# Mutating a minibinder against universal stress protein

Target, universal stress protein: MPIPHSTVLVALDHSENALEAARQAAALAQAMGTGLVLLHVFEGHPEELLELEQMPERFEGVVHLSDEEIAKAAERGSRKLFARIRQALPDFAGPVEEVWLTGQPADALLAYCRAHPDSLLVVGRRGQSRLRSLLLGSVSEALVRQADCPVLVISPS

Starting minibinder: MSKRQKETLEKALEALPEVLPPDAIVIINYDKDGKKKPVLVYAPDAEEAAEILLTYLGIEVDEDDDDLDLRLYLLSRRRRRRR

Structure prediction before any mutation:
């Protein structure tokens, strides 16, 4: 069944689970004969900005970045994540794209799914949360119930 | 769910046994007649499947048999292909 525009998307964060999620998505895309898109939503939290050394010269309790500075930080942080993931992926034979988004993860991913309804979105069971009582993280929960493209939630936890 | 989305999902579900780790949990968002429903497709054992169905997917202990989508877990696990 030739599907020229189907692509496997995988939503990645900075958690230890991101590598395994990417491996699972790559294996699935390989078996399906599709391309793979690595997605990351950059939230711009102070911890992310400090890690990327994007804090202003003097911190006064509020960080004010221009849209251009936020975009540069998002690109740089996302590039570091994607490089780490790409180095650890098996030899995936299909095309790989890297897409970074900004904003709240669930909202950004829902909008992306709406724009790419023929894609398959792979997400992990839980993101960076360490709450053992939750079956799904808040992002995965929102995607399973609201996304306008097919969503596949896969372990590991 | 459009015909193309169904075909994509079916292709993924057919490939899953080749790529799943033994402790995998797989949940999909199934859209039937404009109504989105999460469906459990795979779990490591029946105890974990029951917990997921009862606790997170909103299935009551006295399961309503009119909701075929909530029954896909057992049927899709046993099927190798679709028509």
């Amino acid at each position: 069944m030739p599907i020229p525009h189907s692509t496997v998307l995988v939503a990645l964060d900075h958690s230890e689970n991101a590598l395994e999620a990417a491996r699972q998505a790559a294996a699935l895309a390989q078996a399906m004969g599709t391309g793979l898109v690595l997605l990351h939503v950059f939230e711009g939290h102070p911890e992310e900005l400090l890690e990327l050394e994007q804090m202003p010269e003097r911190f006064e309790g509020v960080v004010h970045l221009s849209d251009e500075e936020i975009a540069k930080a998002a690109e740089r942080g996302s590039r570091k994540l994607f490089a780490r993931i790409r180095q650890a992926l098996p030899d995936f034979a299909g095309p790989v794209e890297e897409v970074w988004l900004t904003g709240q993860p669930a909202d950004a991913l829902l909008a992306y799914c709406r724009a790419h309804p023929d894609s398959l979105l792979v997400v992990g069971r839980r993101g960076q949360s360490r709450l053992r009582s939750l079956l799904l993280g808040s992002v995965s929960e929102a995607l399973v119930r609201q996304a306008d493209c097919p969503v596949l939630v896969i372990s590991p936890s | 769910m459009s015909k193309r989305q169904k075909e994509t999902l079916e292709k993924a579900l057919e490939a899953l046994p080749e790529v799943l780790p033994p402790d995998a949990i797989v949940i999909i968002n199934y859209d039937k007649d404009g109504k989105k429903k999460p469906v459990l497709v795979y779990a490591p054992d029946a105890e974990e499947a029951a917990e997921i169905l009862l606790t997170y997917l909103g299935i009551e202990v006295d399961e309503d048999d009119d909701d075929l989508d909530l029954r896909l877990y057992l049927l899709s696990r046993r099927r190798r292909r679709r028509r």

All structures and effects on binding described here come from computation rather than experiment.

## 1. P38H

The binder's loop residue P38 rests against target V144. What happens when it becomes histidine?

The mutation is predicted to be neutral, so the starting design remains the current lead. H38 makes no lasting target contact, but binder N29 and L57 gain contacts with target V144, which may compensate.

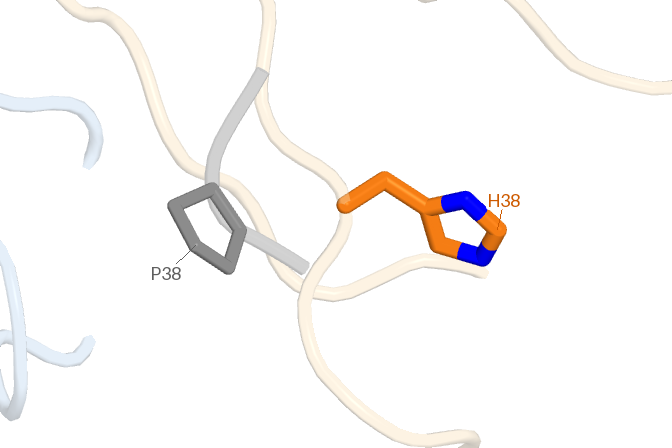
P38H, with the old binder laid onto the new pose, the old side chain gray and the new one orange; target residues, otherwise blue, are too distant to appear. Throughout, dashed lines are the polar contacts of just the one model drawn; the description keeps to bonds found in a majority of the models.

## 2. L57Y

In the binder's second helix, L57 only grazes target R145. How does a tyrosine fare here?

It is computed to be neutral and is not kept. Y57 packs against target V144, while binder R4 loses its hydrogen bond to target H5 and binder Q5 stops packing against target P150. The gain and losses may cancel.

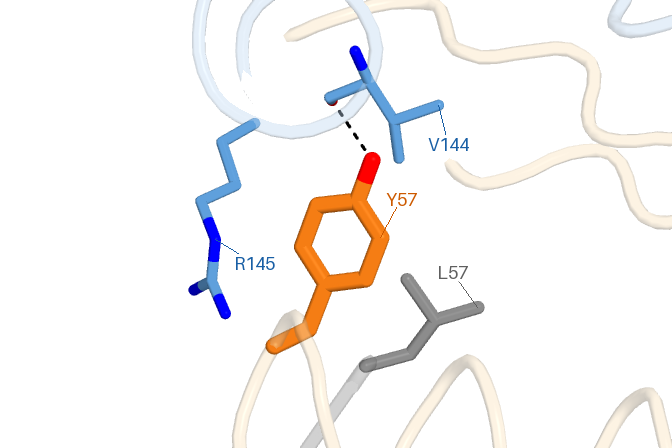
L57Y near target V144 and R145, with the old binder laid onto the new pose.

## 3. I27L

I27, in the binder's first strand, shares a backbone hydrogen bond with target V153. Does switching to leucine matter?

The predicted effect is neutral, and the current lead stands. L27 keeps the bond and adds contact with target V144. A similar hydrophobic side chain probably leaves the pairing between backbones undisturbed.

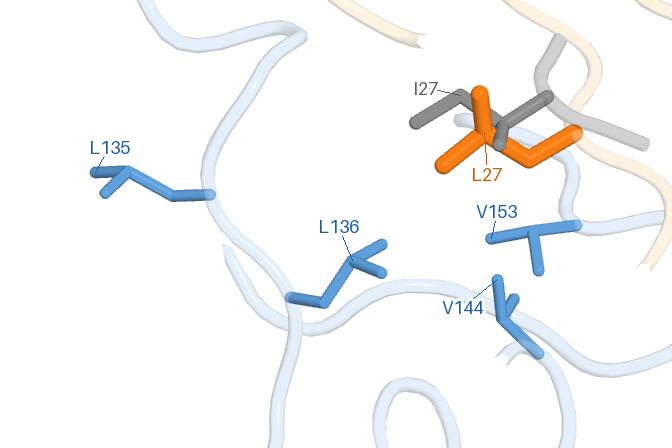
I27L among target L135, L136, V144 and V153.

## 4. Q5H and A12M

In the binder's first helix, Q5 hydrogen-bonds to the backbone of target P117 and D148 and packs against P117 and P150. Binder A12 lies against target L28 and M32. What do Q5H and A12M do together?

The pair is computed to be unfavorable and is dropped. The binder shifts, its new histidine only brushing target P117 and D118, while its M12 meets target M32 and L120. Lost glutamine hydrogen bonds or added methionine bulk could each be responsible.

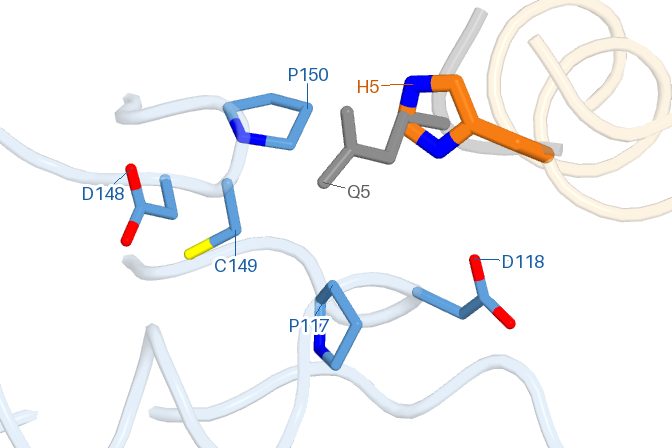
Q5H beside target P117, D118, D148 and P150.

## 5. Q5E and L9K

One helical turn from Q5 and its bonds to the target backbone, binder L9 lightly touches target L120 and P150. What follows from Q5E with L9K?

This step is predicted to be strongly deleterious and is discarded. The binder can no longer be placed with confidence. Glutamate cannot donate hydrogen bonds as glutamine does, and lysine brings charge toward a nonpolar patch; either may contribute.

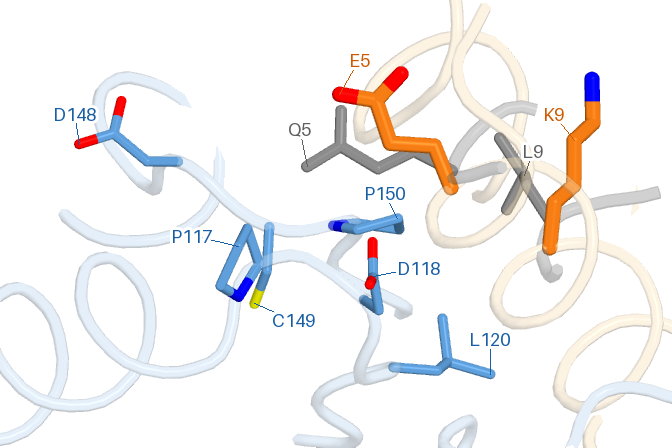
Q5E and L9K laid onto the earlier pose, near target P117, L120, D148 and P150.

## 6. T8L and P22G

Binder T8, in the first helix, hydrogen-bonds to target S6, while binder loop residue P22 has no stable contact. How do T8L and P22G compare with the current lead?

They are computed to be favorable, and this design becomes the current lead. L8 packs against target S119 and L120, and G22 stays out of contact. Binder L16 and L20 now reach target I154, and binder D23 bonds to target S157, though binder R4 loses its bond to target H5. Better hydrophobic packing is plausible, but neither mutation is tested alone.

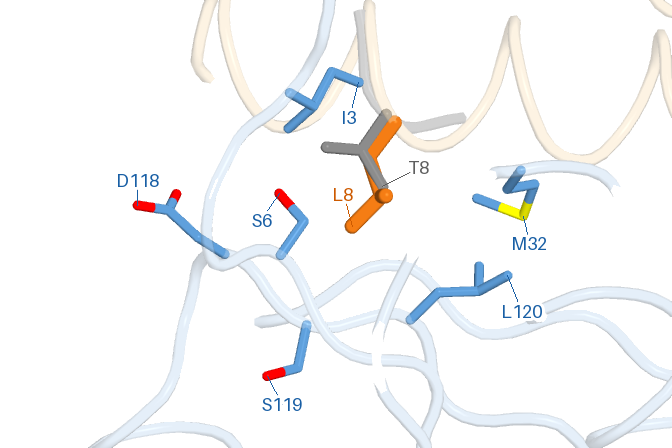
T8L among target S6, M32, S119 and L120.

## 7. L8A and A12G

The binder's L8 now sits against target S119 and L120, and its A12 against target M32. What if they become alanine and glycine, respectively?

The result is computed to be highly unfavorable, so both residues stay as they were. No reliable binding arrangement emerges. The smaller residues probably remove packing surface, and glycine may also loosen the helix.

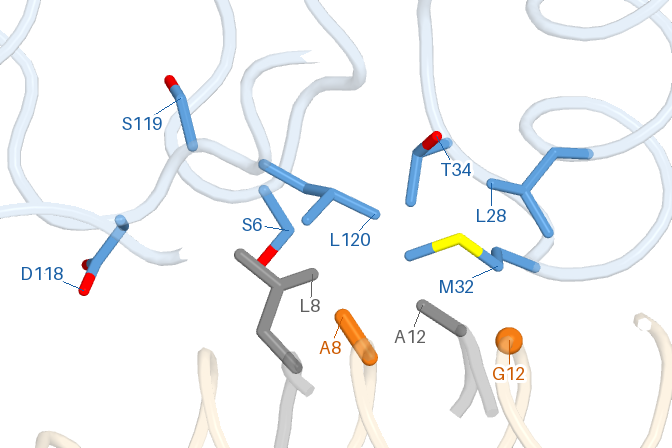
L8A and A12G facing target L28, M32, S119 and L120.

## 8. A24L

A24, in the binder's first strand, makes only glancing contact with target S155. What does leucine do here?

It is predicted to be deleterious, and the current lead is unchanged. The binder moves, leaving L24 without a steady partner. Binder L16 and L20 lose target I154, and binder D23 loses target S157. New contacts, including binder L16 with target L28, apparently fail to make up the difference.

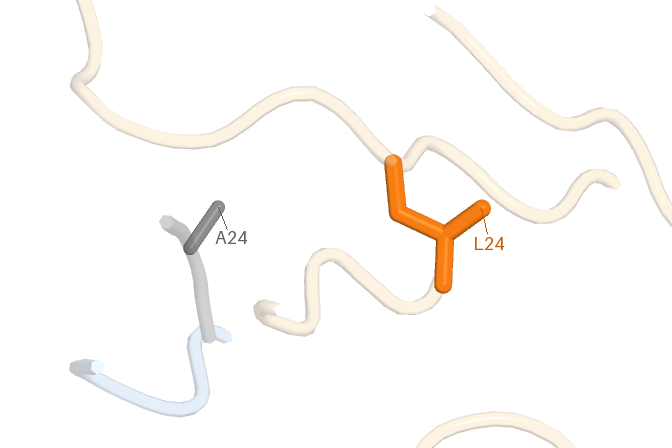
A24L, with the old binder laid onto the new pose and no target residue close enough to draw.

## 9. I27Y and I28Y

On the same strand, I27 packs against target V144 and V153 and pairs with the V153 backbone, while binder I28 skims target V151 and L152. What happens with tyrosine at both positions?

The step is computed to be unfavorable and is set aside. In a shifted pose, neither tyrosine holds a target contact, and binder I25 loses its backbone bond to target S155. The rings may be too bulky for close strand pairing.

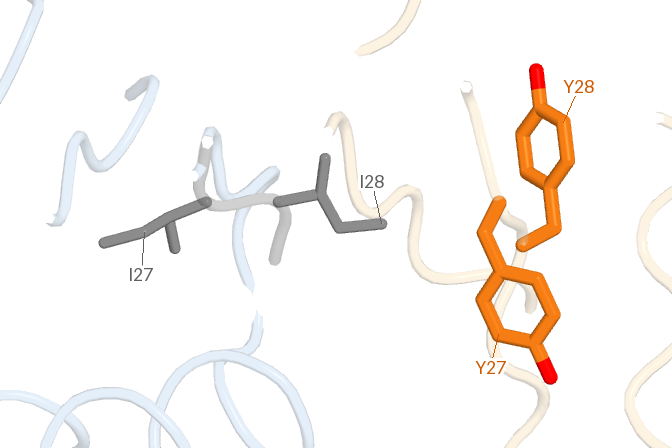
I27Y and I28Y, with the old binder laid onto the new pose and no target residue within drawing range.

## 10. A24L and L40T

Binder A24 grazes target S155, and L40, in the binder's second strand, has no consistent target contact. How does A24L fare alongside L40T?

The combination is predicted to be beneficial and becomes the current lead. L24 lightly touches target I154 through S157, while T40 makes no steady contact. Comparison with step 8 shows that L40T helps when L24 is present, but the contacts do not explain why.

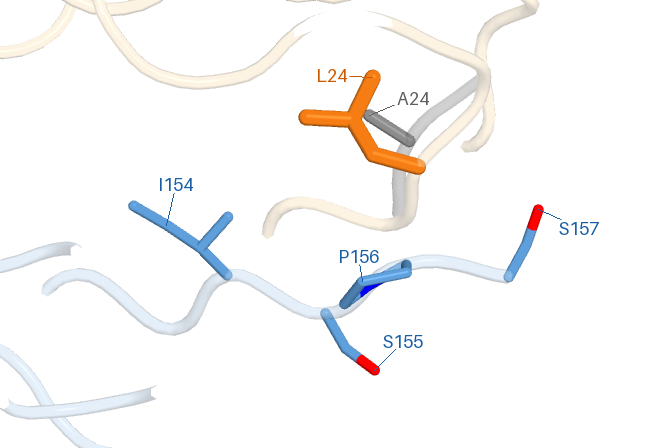
A24L alongside target I154, S155, P156 and S157.

## 11. Q5E and L13K

Binder Q5 still bonds to the backbone of target P117 and D148, and L13, further along the helix, brushes target L152. What is the effect of Q5E with L13K?

It is computed to be strongly unfavorable, and neither mutation is kept. The binder's placement becomes uncertain. Sharing Q5E with step 5 makes glutamate a suspect, especially near the acidic target D148, but both steps also replace a leucine with lysine.

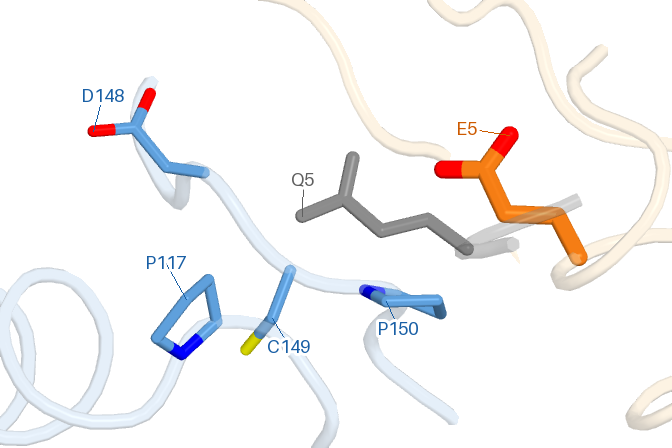
Q5E near target P117, D148, C149 and P150.

## 12. L16I and T40S

L16, in the binder's first helix, packs against target I154, while binder T40 lacks a target partner. How do L16I and T40S turn out?

They are predicted to be highly deleterious and are rejected. I16 only skims target L28 and L152, and binder N29 loses its backbone pairing with target V151. Isoleucine branches closer to the backbone and may fit this helix poorly, although T40S could also matter.

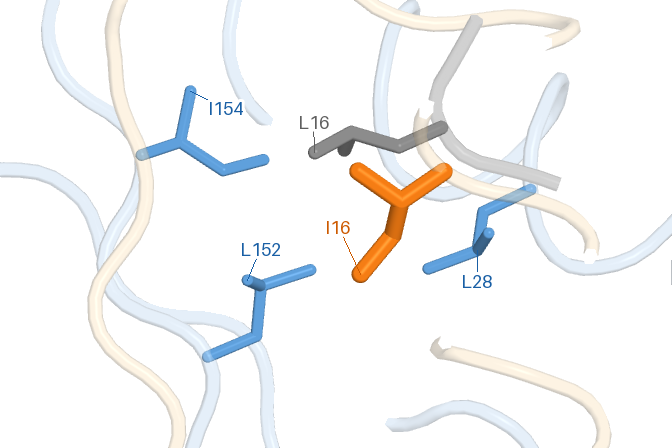
L16I near target L28, L152 and I154.

## 13. L16Y and I25Y

Binder L16 contacts target I154, and the binder's strand residue I25 pairs with the backbone of target S155 and rests on S157. What if both become tyrosine?

The pair is computed to be very unfavorable, leaving the current lead in place. There is no dependable pose to interpret. One or both rings may crowd a region suited to smaller aliphatic side chains.

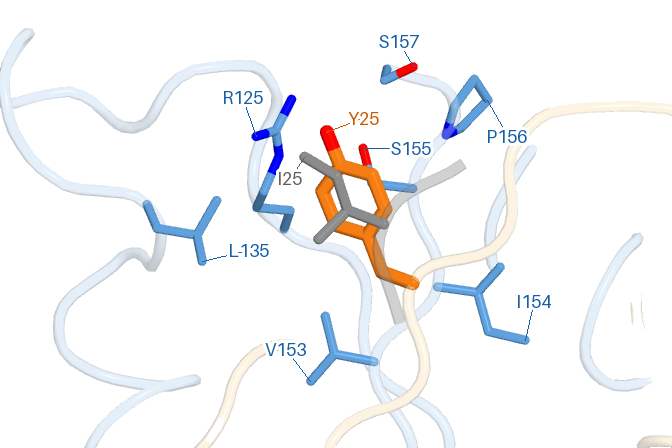
I25Y laid onto the earlier pose, near target R125, L135, S155 and S157.

## 14. I28P

I28, in the binder's first strand, has only marginal contact with target V151 and L152. What does proline do in its place?

Proline is predicted to be strongly deleterious and is not adopted. No convincing complex forms in the model. With its constrained ring and missing amide hydrogen, proline probably distorts the strand between binder I27 and N29, both of which bond to the target backbone.

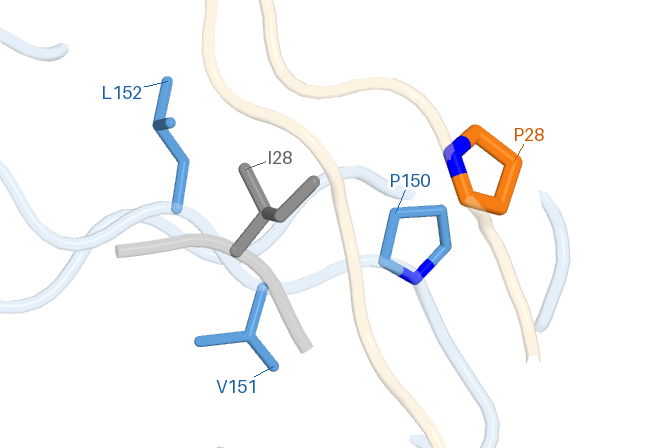
I28P laid onto the earlier pose, beside target P150, V151 and L152.

## 15. L8Q and I25V

In the current lead, L8 packs against target I3, S6, S119 and L120, and binder I25 contacts target S155 and S157. How does the design respond to L8Q with I25V?

The step is computed to be highly unfavorable and is dropped. Where the binder sits is again unclear. Glutamine may put a polar amide where leucine packs well, and the shorter valine may weaken packing along the strand; their effects cannot be separated.

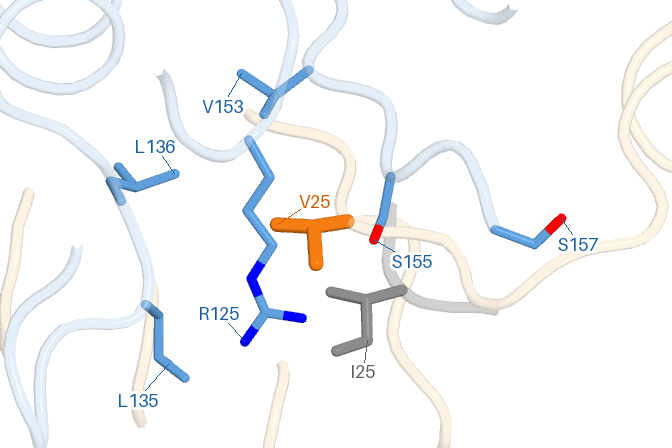
I25V among target L135, L136, V153, S155 and S157.

## 16. Y42E

Y42, in the binder's second strand, lies against target S157. What comes of replacing it with glutamate?

The mutation is predicted to be strongly beneficial and enters the current lead. E42 scarcely touches S157, but the backbone of binder L24 gains a hydrogen bond to that residue. Removing the ring may let the end of the target chain settle against the binder's first strand.

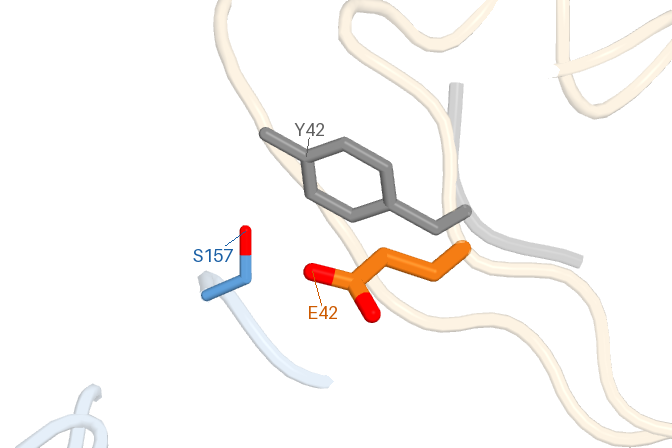
Y42E beside target S157.

## 17. Q5R and P38N

Binder Q5 bonds to the backbone of target P117 and D148 and packs against P150, while binder loop residue P38 now just grazes target V144 and R145. What do Q5R and P38N bring?

Together they are computed to be very unfavorable and are not retained. The model offers no trustworthy pose. Since position 38 tolerates histidine in step 1, suspicion falls on arginine, which may be too long to reproduce glutamine's hydrogen bonds, though P38N is not ruled out.

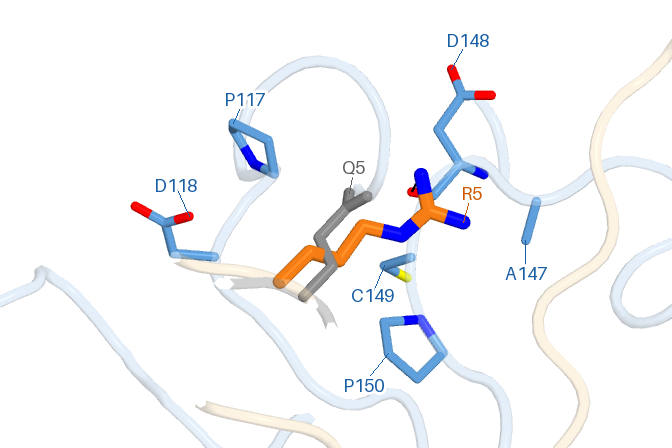
Q5R near target P117, D118, D148 and P150.

## 18. R4K and E18K

In the binder's first helix, R4 packs against target D118 and forms a salt bridge with it, while binder E18 brushes target A31. What happens when both become lysine?

The change is predicted to be highly deleterious, so the current lead holds. K4 hardly reaches D118 and the salt bridge is gone, while K18 still only brushes A31. Lysine may be a poor substitute for arginine's broad charged group, but the charge reversal at position 18 could contribute too.

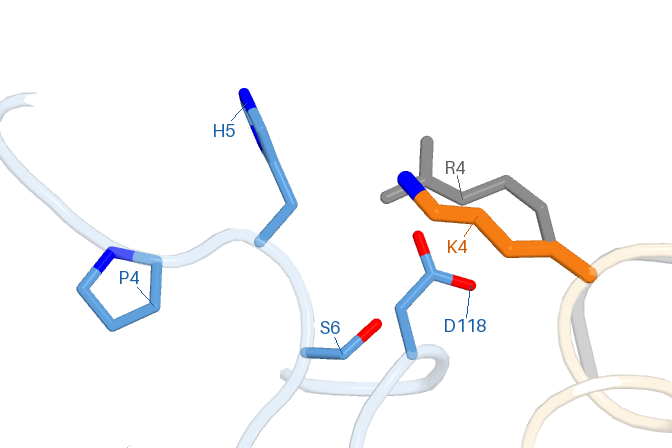
R4K near target P4, H5, S6 and D118.

## What this target wants from a binder

The best design overall comes from step 16 and carries T8L, P22G, A24L, L40T and Y42E. It is computed to be far more favorable than the start, with a confidently modelled interface.

Final sequence: MSKRQKELLEKALEALPEVLPGDLIVIINYDKDGKKKPVTVEAPDAEEAAEILLTYLGIEVDEDDDDLDLRLYLLSRRRRRRR

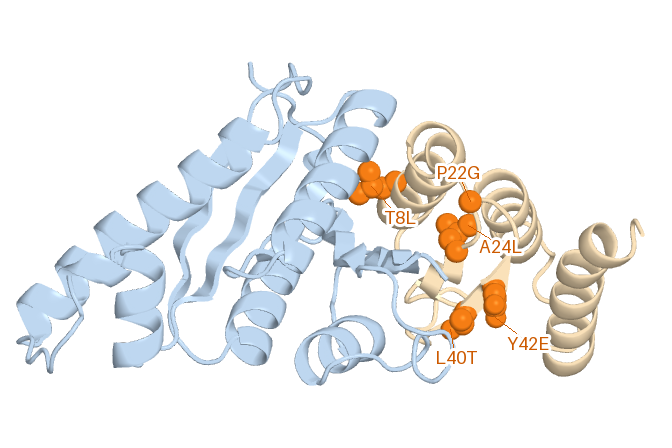
The whole final complex, with the target pale blue, the binder pale orange and side chains that differ from the start as orange spheres.

The predictions favor a binder strand that pairs with the target's last strand, with binder I25, I27 and N29 bonding to the backbone of target S155, V153 and V151, respectively. Aliphatic side chains suit positions 25 and 27, and leucine serves as well as isoleucine at 27. Near target S157, glutamate is preferred to tyrosine at binder position 42. Binder L24 is favored only in the company of T40.

Along the binder's first helix, the predictions favor arginine at 4 for the salt bridge to target D118 and glutamine at 5 for bonds to the target backbone. They also favor a nonpolar face, where binder L8, L9, A12, L16 and V19, with loop residue L20, cover target L28, M32, L120, P150 and I154.

The predictions argue against proline in the pairing strand, tyrosines along it or at position 16, replacing binder R4 or Q5, and shrinking the helix's nonpolar face or adding polar or charged groups to it. Most of these cautions come from paired mutations, so they apply more firmly to the combinations than to any single residue.